The starting design is an 85-residue minibinder against a single-stranded DNA-binding protein from Holdemanella.

Starting sequence: GLSFEANMDEVKTPADRRRLSRRFVRFMQENQRKLLNYFFGPLDGPPYPGPGSPATPEEREEIDRPINELFDEMFDAFSEKFRRH

Target sequence: MLNTVAISGVLGYPLELKKDKNGKTYIRSSVSVSRNYKGEDGYYLKDYIGFVAMGQNAEYLAKYAQKGDRIEIKGRMQSYAQTFWEYYEEDCFPKKREKKIYKAEILVEDVEVVSKAERKNTEDGSTATHKYTEEELKEKLEAYRATKETNPDLVF

Folding the sequences together gives this model.
Amino acid sequence: MLNTVAISGVLGYPLELKKDKNGKTYIRSSVSVSRNYKGEDGYYLKDYIGFVAMGQNAEYLAKYAQKGDRIEIKGRMQSYAQTFWEYYEEDCFPKKREKKIYKAEILVEDVEVVSKAERKNTEDGSTATHKYTEEELKEKLEAYRATKETNPDLVF
Amino acid sequence: GLSFEANMDEVKTPADRRRLSRRFVRFMQENQRKLLNYFFGPLDGPPYPGPGSPATPEEREEIDRPINELFDEMFDAFSEKFRRH
């Protein structure tokens, strides 16, 4: 069914090419899209729109784009849900209830760098190029879980 | 940190129970939020890709489920001790 998005915007964050568990490359980032009117301070109002690019589109962005460049995206809107616990106190006892929220982002189908920001000579960019793989995801989660398990019993 | 400490001998009144319960739920909420933000970005801010952000809905579930299970286990452990006191 009909689901099409086309935008032009400025990349708001550094791009990090990552791989999923199947070895497919992806980038998740966002663009800043100016509205066609100004706020009271004289600056154009902006929308910040998230996107995910996969495969060749991700590799193109990693090779040819960086923060500050203008890109044009054709894609589709997709949503995803995040489920978590809301904790609260009631009648002197801890309670919890399930919460679910929906977020939306653009799944990139086509992307092009339209205009390049003026580039500086590289200072140390190693902090901005951290790669994140499925193995790093598992390691981070296990490290976080192990920290919790060094205190598995709540001290009473 | 992820350490929660309570001296149950100091919990004598309903006000003590309420205070401890509020401390615990705040601890749970804050730590769950930090971990979820790491993997999924903030709930109510501009879109920001966290360093742990997964690529696909299936990978989100693979991360989301163990996180929820961990906090569920912590909640159950505290609730069991609290009810027995």

The binder's first helix lies along the target's strands from Gln82 to Pro94, a proline-rich loop crosses the sheet near the target's Arg28, and the second helix reaches the target's Tyr80 and Lys96. All structures and binding effects here are computed, and none has been tested experimentally. Each design mutates the incumbent, the best binder so far. Mutated residues are the binder's; the partners they touch are the target's.

What does P51K/L70M do? Pro51 in the loop hydrogen-bonds to Lys18 through its backbone, and Leu70 in the second helix grazes Arg145.

Result: This design is expected to be a stronger binder and becomes the incumbent. Lys51 keeps the bond, while Met70 packs against Leu141 and Tyr144. Flexible methionine may reach this hydrophobic patch more easily, though either mutation could contribute.

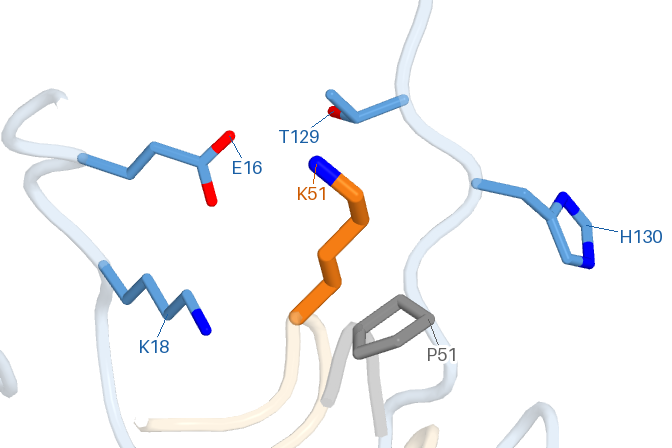
P51K near target Lys18, with the old side chain gray, the new one orange and target residues blue. Only one of the repeated predictions is pictured each time, with dashes for its possible hydrogen bonds; the description keeps to bonds found in a majority of the models.

How does L36M/S53A compare? Leu36 in the first helix rests on Phe84, and Ser53's backbone bonds to Tyr26.

Result: Predicted binding is about the same, so the incumbent stays. Both contacts survive, suggesting that methionine can replace leucine here and that the serine hydroxyl is dispensable.

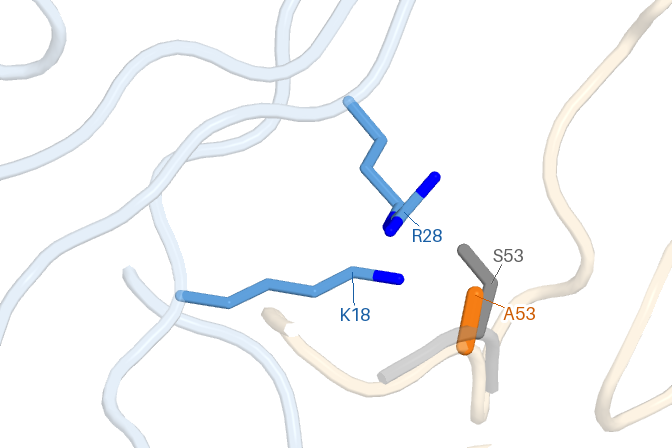
S53A with target Lys18 and Arg28.

What about Y48E/P57I/P66E? Tyr48 in the loop touches Tyr13; in the second helix, Pro57 meets Gln78 and Tyr80, and Pro66 meets Leu137.

Result: A stronger binder is expected, and these mutations carry forward. Glu48 and Ile57 keep the same partners, while Glu66 has no steady one. The contacts explain little; removing prolines may stabilize the helix.

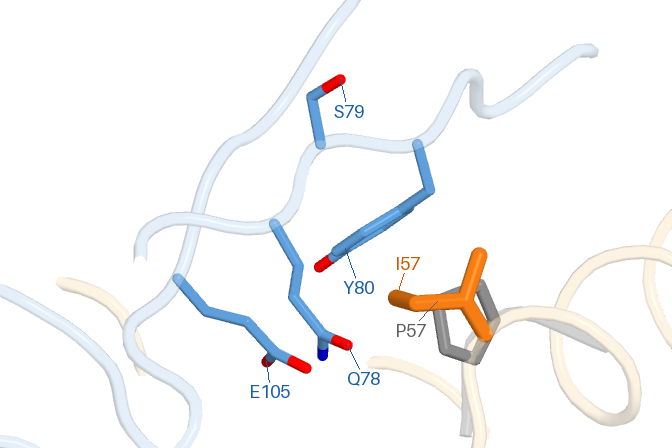
P57I with target Gln78 and Tyr80.

What follows from F40S/G50K? Phe40, ending the first helix, packs against Gln82, and Gly50's backbone bonds to Lys18.

Result: The design is expected to be a weaker binder and is dropped. Lys50 keeps its bond, but the binder shifts, and Ser40 trades packing for a backbone bond to Lys103. Losing either the aromatic ring or glycine's flexibility could be responsible.

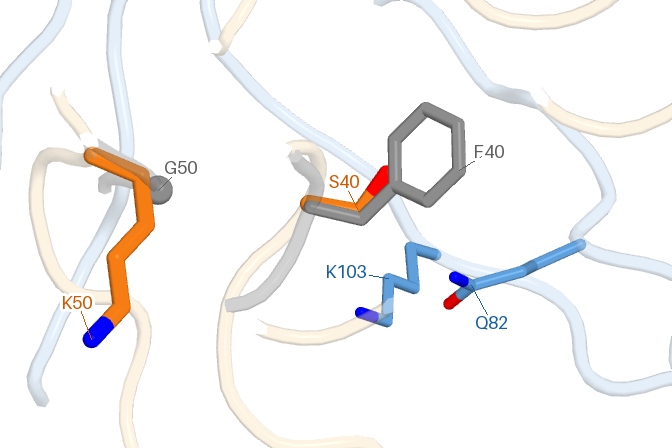
F40S/G50K with target Gln82 and Lys103, the old binder overlaid on the new pose.

How does Q29I/F82L fare? Gln29 in the first helix packs on Tyr87 and bonds to its backbone; Phe82 in the second covers Phe93 and Pro94.

Result: Expected strength hardly changes, and the incumbent remains. Ile29 still meets Tyr87 and Leu82 still meets Phe93, so hydrophobic contact may suffice at both sites.

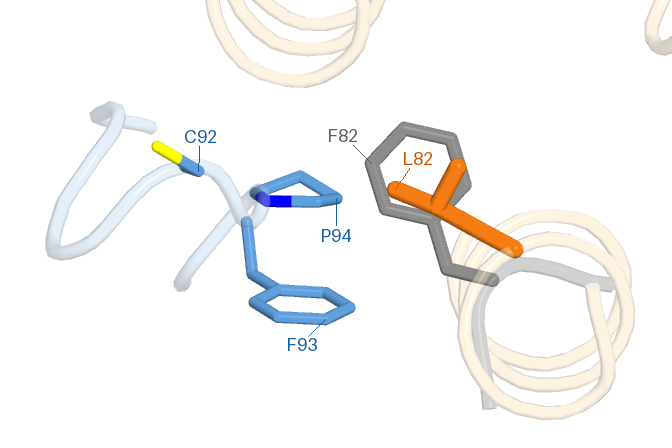
F82L with target Phe93 and Pro94, the old binder overlaid.

What happens with R60L/D72G? In the second helix, Arg60 touches Tyr80 and the like-charged Arg28, while Asp72 touches Trp85 and forms a salt bridge with Lys96.

Result: The new incumbent is this design, expected to be a stronger binder. Leu60 keeps the Tyr80 packing, and Gly72 gives up the salt bridge. Relief of repulsion from Arg28 plausibly outweighs that loss.

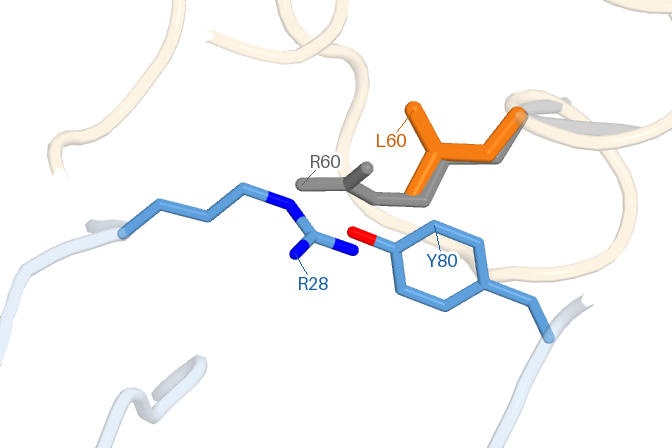
R60L with target Arg28 and Tyr80, the old binder overlaid.

What does F4L/S21D do? Phe4, near the N-terminus, brushes Leu154 and Phe156. Ser21 in the first helix bonds to Cys92's backbone and touches Phe93 and Pro94.

Result: A much weaker binder is expected, so it is discarded. Leu4 gains a backbone bond with Leu154, but Asp21 loses the Cys92 bond and sits against Glu89, where its negative charge is probably unwelcome.

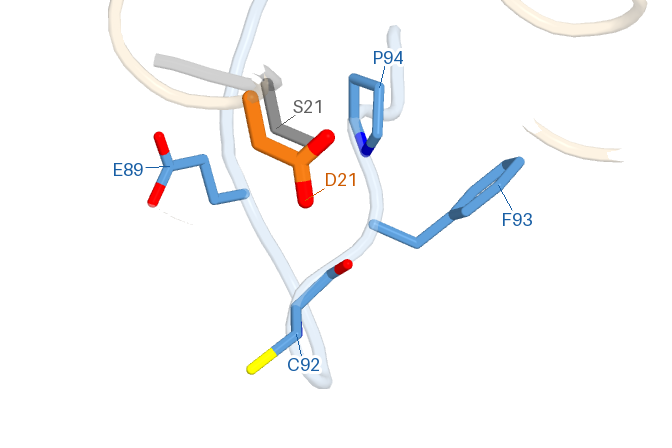
S21D with target Glu89, Cys92, Phe93 and Pro94.

And S21T/L60R? Ser21 bonds to Cys92, and Leu60 rests on Tyr80.

Result: The incumbent holds, as this is expected to be a weaker binder. Thr21 keeps the bond and adds packing, while Arg60 again faces Arg28. Renewed repulsion fits the earlier result, although threonine's extra bulk may also matter.

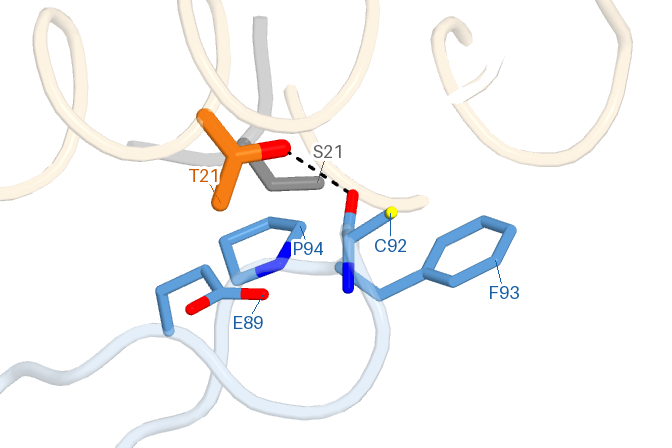
S21T with target Glu89, Cys92, Phe93 and Pro94.

How does F71L/E73P/F78M compare? Along the second helix, Phe71 packs against Tyr144, Glu73 skims Lys148, and Phe78 skims Pro94.

Result: This design is expected to be a far weaker binder and is set aside. The pose shifts, and none of the new residues makes firm contact. A mid-helix proline, unable to donate a backbone hydrogen bond, is a likely culprit.

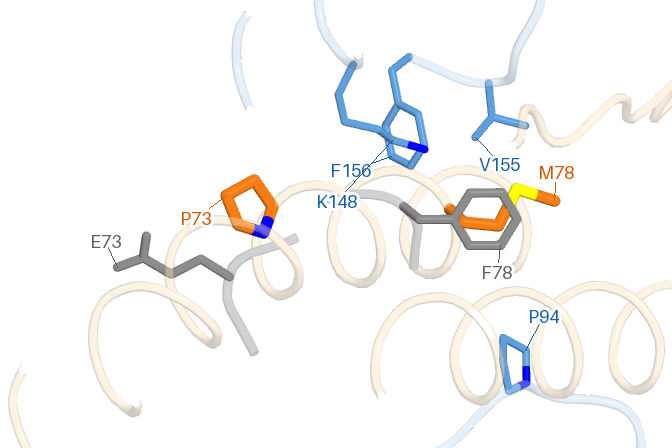
F78M/E73P with target Pro94, Lys148 and Phe156.

What comes of L35F/A55V? Leu35 in the first helix has no steady partner. Ala55 in the loop rests on Tyr26, its backbone bonded to Arg28.

Result: It is expected to be a weaker binder and goes no further. Phe35 reaches Leu137 and Lys140, and Val55 adds Asp20 and Met54, but the binder's Phe39 loses Leu137. The added bulk may displace existing packing.

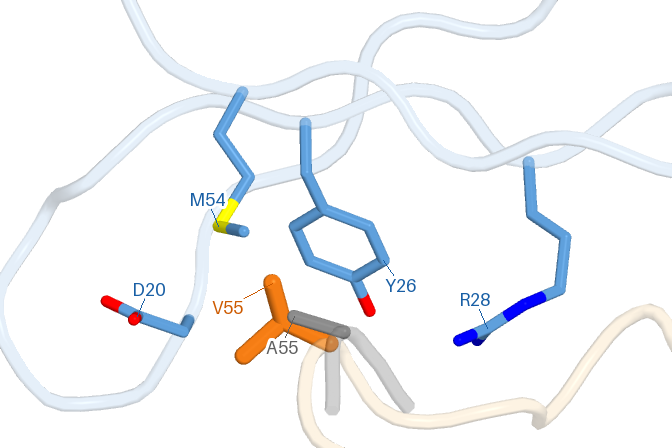
A55V with target Asp20, Tyr26, Arg28 and Met54.

What about L35F/L36I/S79G? Leu35 lacks a steady contact, Leu36 lies on Phe84, and Ser79 in the second helix grazes Pro94.

Result: Predicted binding stays level, leaving the incumbent in place. Phe35 meets Leu137, Ile36 only brushes Gln82 and Phe84, and Gly79 has no steady partner. Phe35 appears tolerable, which points toward Val55 in the previous design.

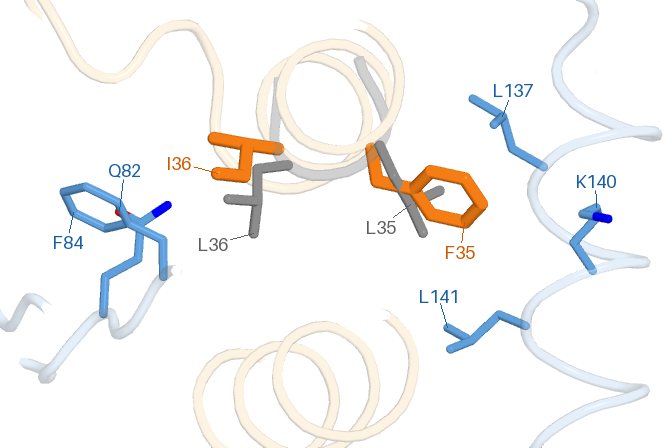
L35F/L36I with target Gln82, Phe84 and Leu137.

What follows from F39R/K81D? Phe39 in the first helix packs against Leu137; Lys81 in the second lightly touches Pro152, Leu154 and Val155.

Result: The expectation is a much weaker binder, and it is dropped. The binder adopts a different pose, with Asp81 salt-bridged to Lys148 and Arg39 lacking steady contact. Replacing a hydrophobic anchor with a charge may undo the original fit.

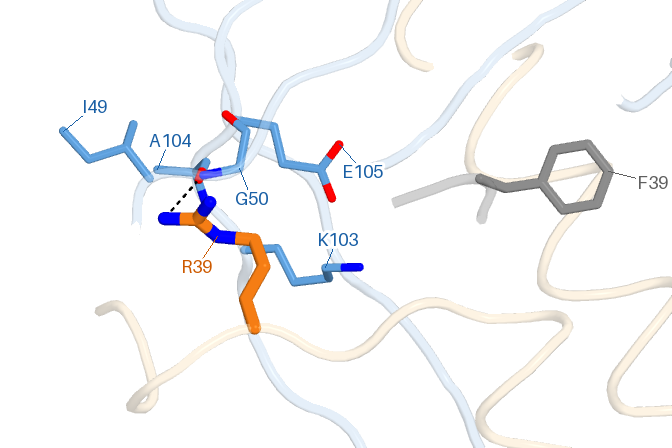
F39R with target Ile49, Lys103 and Glu105, the old binder overlaid.

How does F40A/A55L fare? Phe40 now packs against Tyr80 and Gln82, and Ala55 against Tyr26.

Result: It is expected to be a far weaker binder than the incumbent, which stays. Ala40 merely grazes Gln82 and Lys103, while Leu55 extends to Lys18. Both lost aromatic packing and a crowded loop would fit the earlier results at these positions.

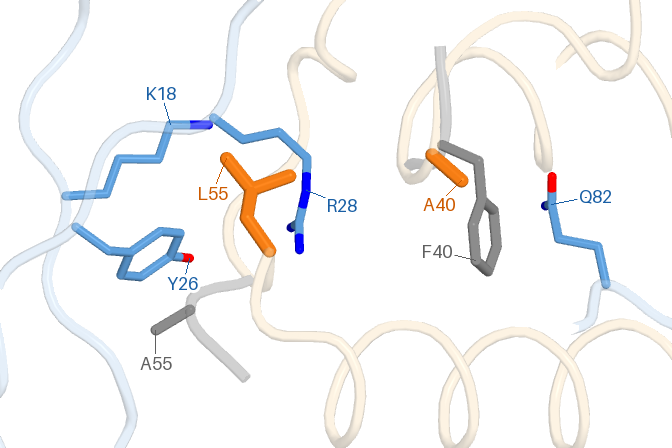
A55L/F40A with target Lys18, Tyr26, Arg28 and Gln82, the old binder overlaid.

What does L35F/E48K/D64R do? Leu35 has no steady partner, and Glu48 touches Tyr13. Asp64 in the second helix packs against Gln82 and bonds to Thr83's side chain and backbone.

Result: A weaker binder is expected, so nothing carries forward. Phe35 meets Leu141 and Phe156, Lys48 keeps Tyr13, and Arg64 swaps the Thr83 backbone bond for one to Ala81. Added positive charge may suit this lysine-rich target poorly.

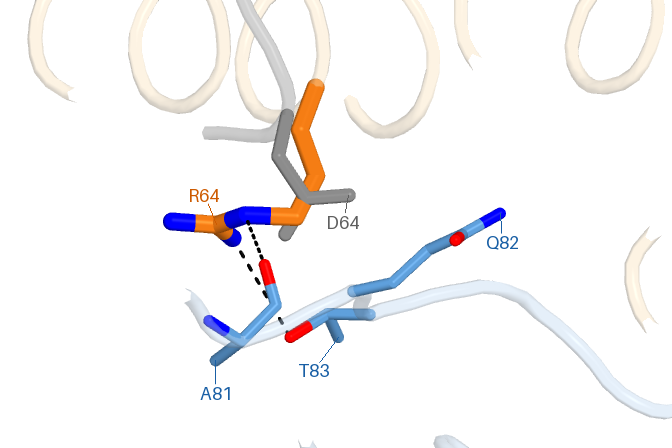
D64R with target Ala81, Gln82 and Thr83.

And R17E/E73Y? Arg17 in the first helix lies against Cys92 and Phe93, while Glu73 skims Lys148.

Result: Neither a stronger nor a weaker binder is expected, and the incumbent remains. Glu17 only brushes Cys92, whereas Tyr73 packs against Tyr144 and Pro152. Loss and gain may cancel.

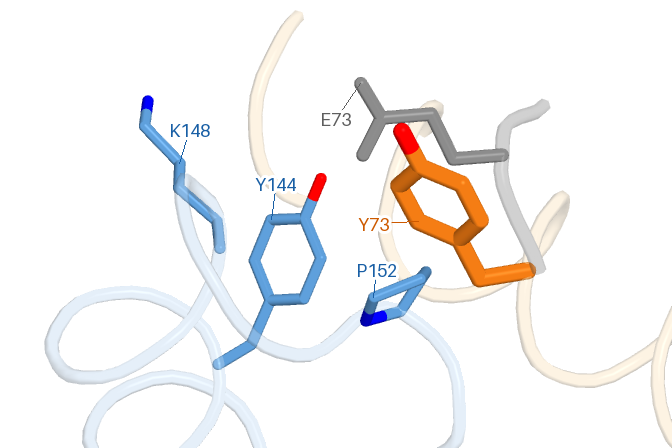
E73Y with target Tyr144, Lys148 and Pro152.

What happens with F4L/Y38M/L43F? Phe4 brushes Leu154 and Phe156. Tyr38 in the first helix contacts Tyr132, Leu137 and Lys140, and Leu43 in the loop contacts Phe84 and Ile101.

Result: Expected to be a much weaker binder, this design is discarded. The pose shifts; Leu4 bonds to Leu154, Phe43 adds Gln82, and Met38 has no steady contact. Losing Tyr38's ring is a plausible cause, though F4L has now accompanied both this drop and an earlier one.

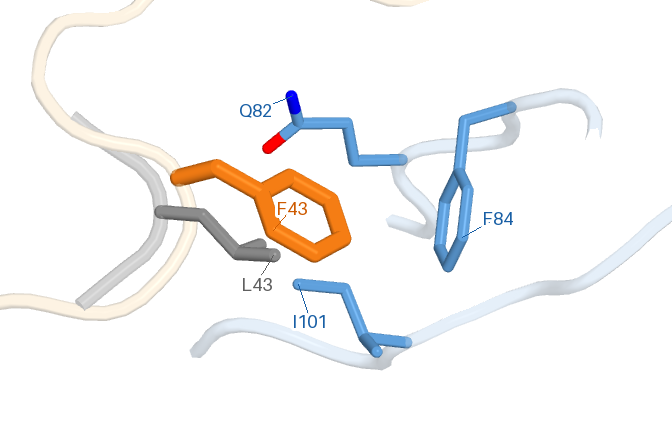
L43F with target Gln82, Phe84 and Ile101.

How does E5D/F71L/M74E compare? Glu5, near the N-terminus, has no steady partner; in the second helix, Phe71 meets Tyr144 and Met74 meets Phe156.

Result: The prediction is essentially unchanged, as is the incumbent. Asp5 stays free, Leu71 grazes Trp85 and Tyr87, and Glu74 keeps Phe156. Tolerance of F71L here suggests that E73P or F78M drove the earlier loss.

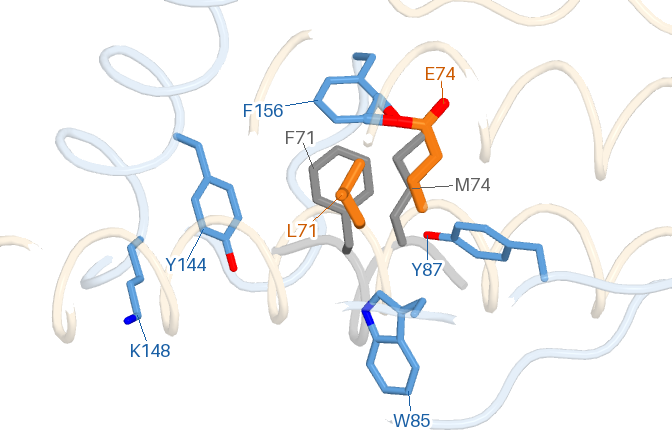
M74E/F71L with target Trp85, Tyr87, Tyr144 and Phe156.

What comes of Y38E/G50R/G52E? Tyr38 packs against Tyr132, Leu137 and Lys140. In the loop, Gly50 bonds to Lys18, and Gly52 skims Lys18 and Leu137.

Result: A far weaker binder is expected, and it is dropped. Glu38 forms a salt bridge with Lys140, Arg50 forms one with Glu105 but approaches Arg28, and Glu52 bonds to Tyr132. These polar gains apparently cannot offset lost aromatic packing, reduced loop flexibility or repulsion.

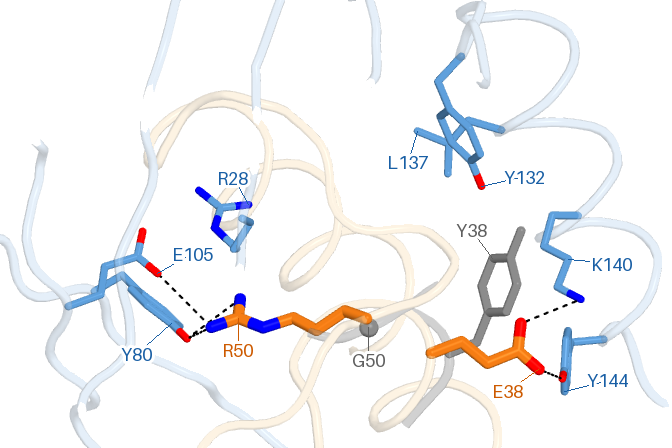
G50R/Y38E with target Arg28, Glu105, Leu137 and Lys140.

The best design overall carries Y48E/P51K/P57I/R60L/P66E/L70M/D72G. It is expected to be a much stronger binder than the starting design, and its interface is modeled with confidence.

Final sequence: GLSFEANMDEVKTPADRRRLSRRFVRFMQENQRKLLNYFFGPLDGPPEPGKGSPATIEELEEIDREINEMFGEMFDAFSEKFRRH

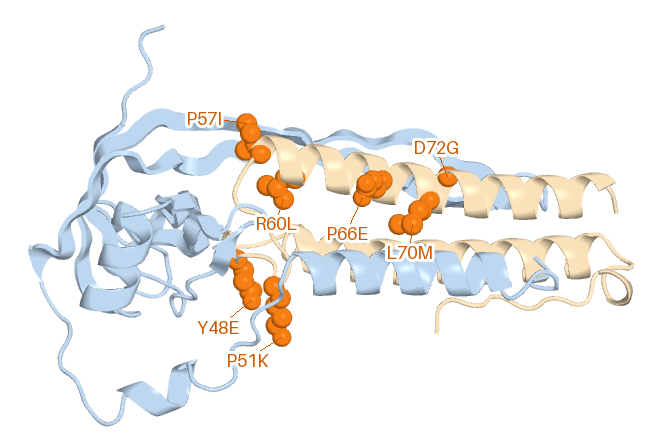
The final complex, target pale blue and binder pale orange, with mutated side chains as orange spheres.

Since every design combines mutations, lessons about single positions remain inferences. The predictions favor aromatic rings at binder positions 38, 39 and 40, against the target's Tyr132, Leu137, Tyr80 and Gln82. They favor an uncharged, hydrophobic residue at 60 on the target's Tyr80, and methionine at 70 on its Tyr144. The binder's Ser21 and Asp64 supply short hydrogen-bonding side chains for the target's Cys92 and Thr83, while small residues at 50 and 55 appear to let the loop backbone settle against its Lys18 and Arg28.

The predictions argue against positive charge near the target's Arg28, negative charge at binder position 21, proline within the second helix and possibly leucine at position 4. New salt bridges appear to be a poor trade for the aromatic packing at 38 and 39.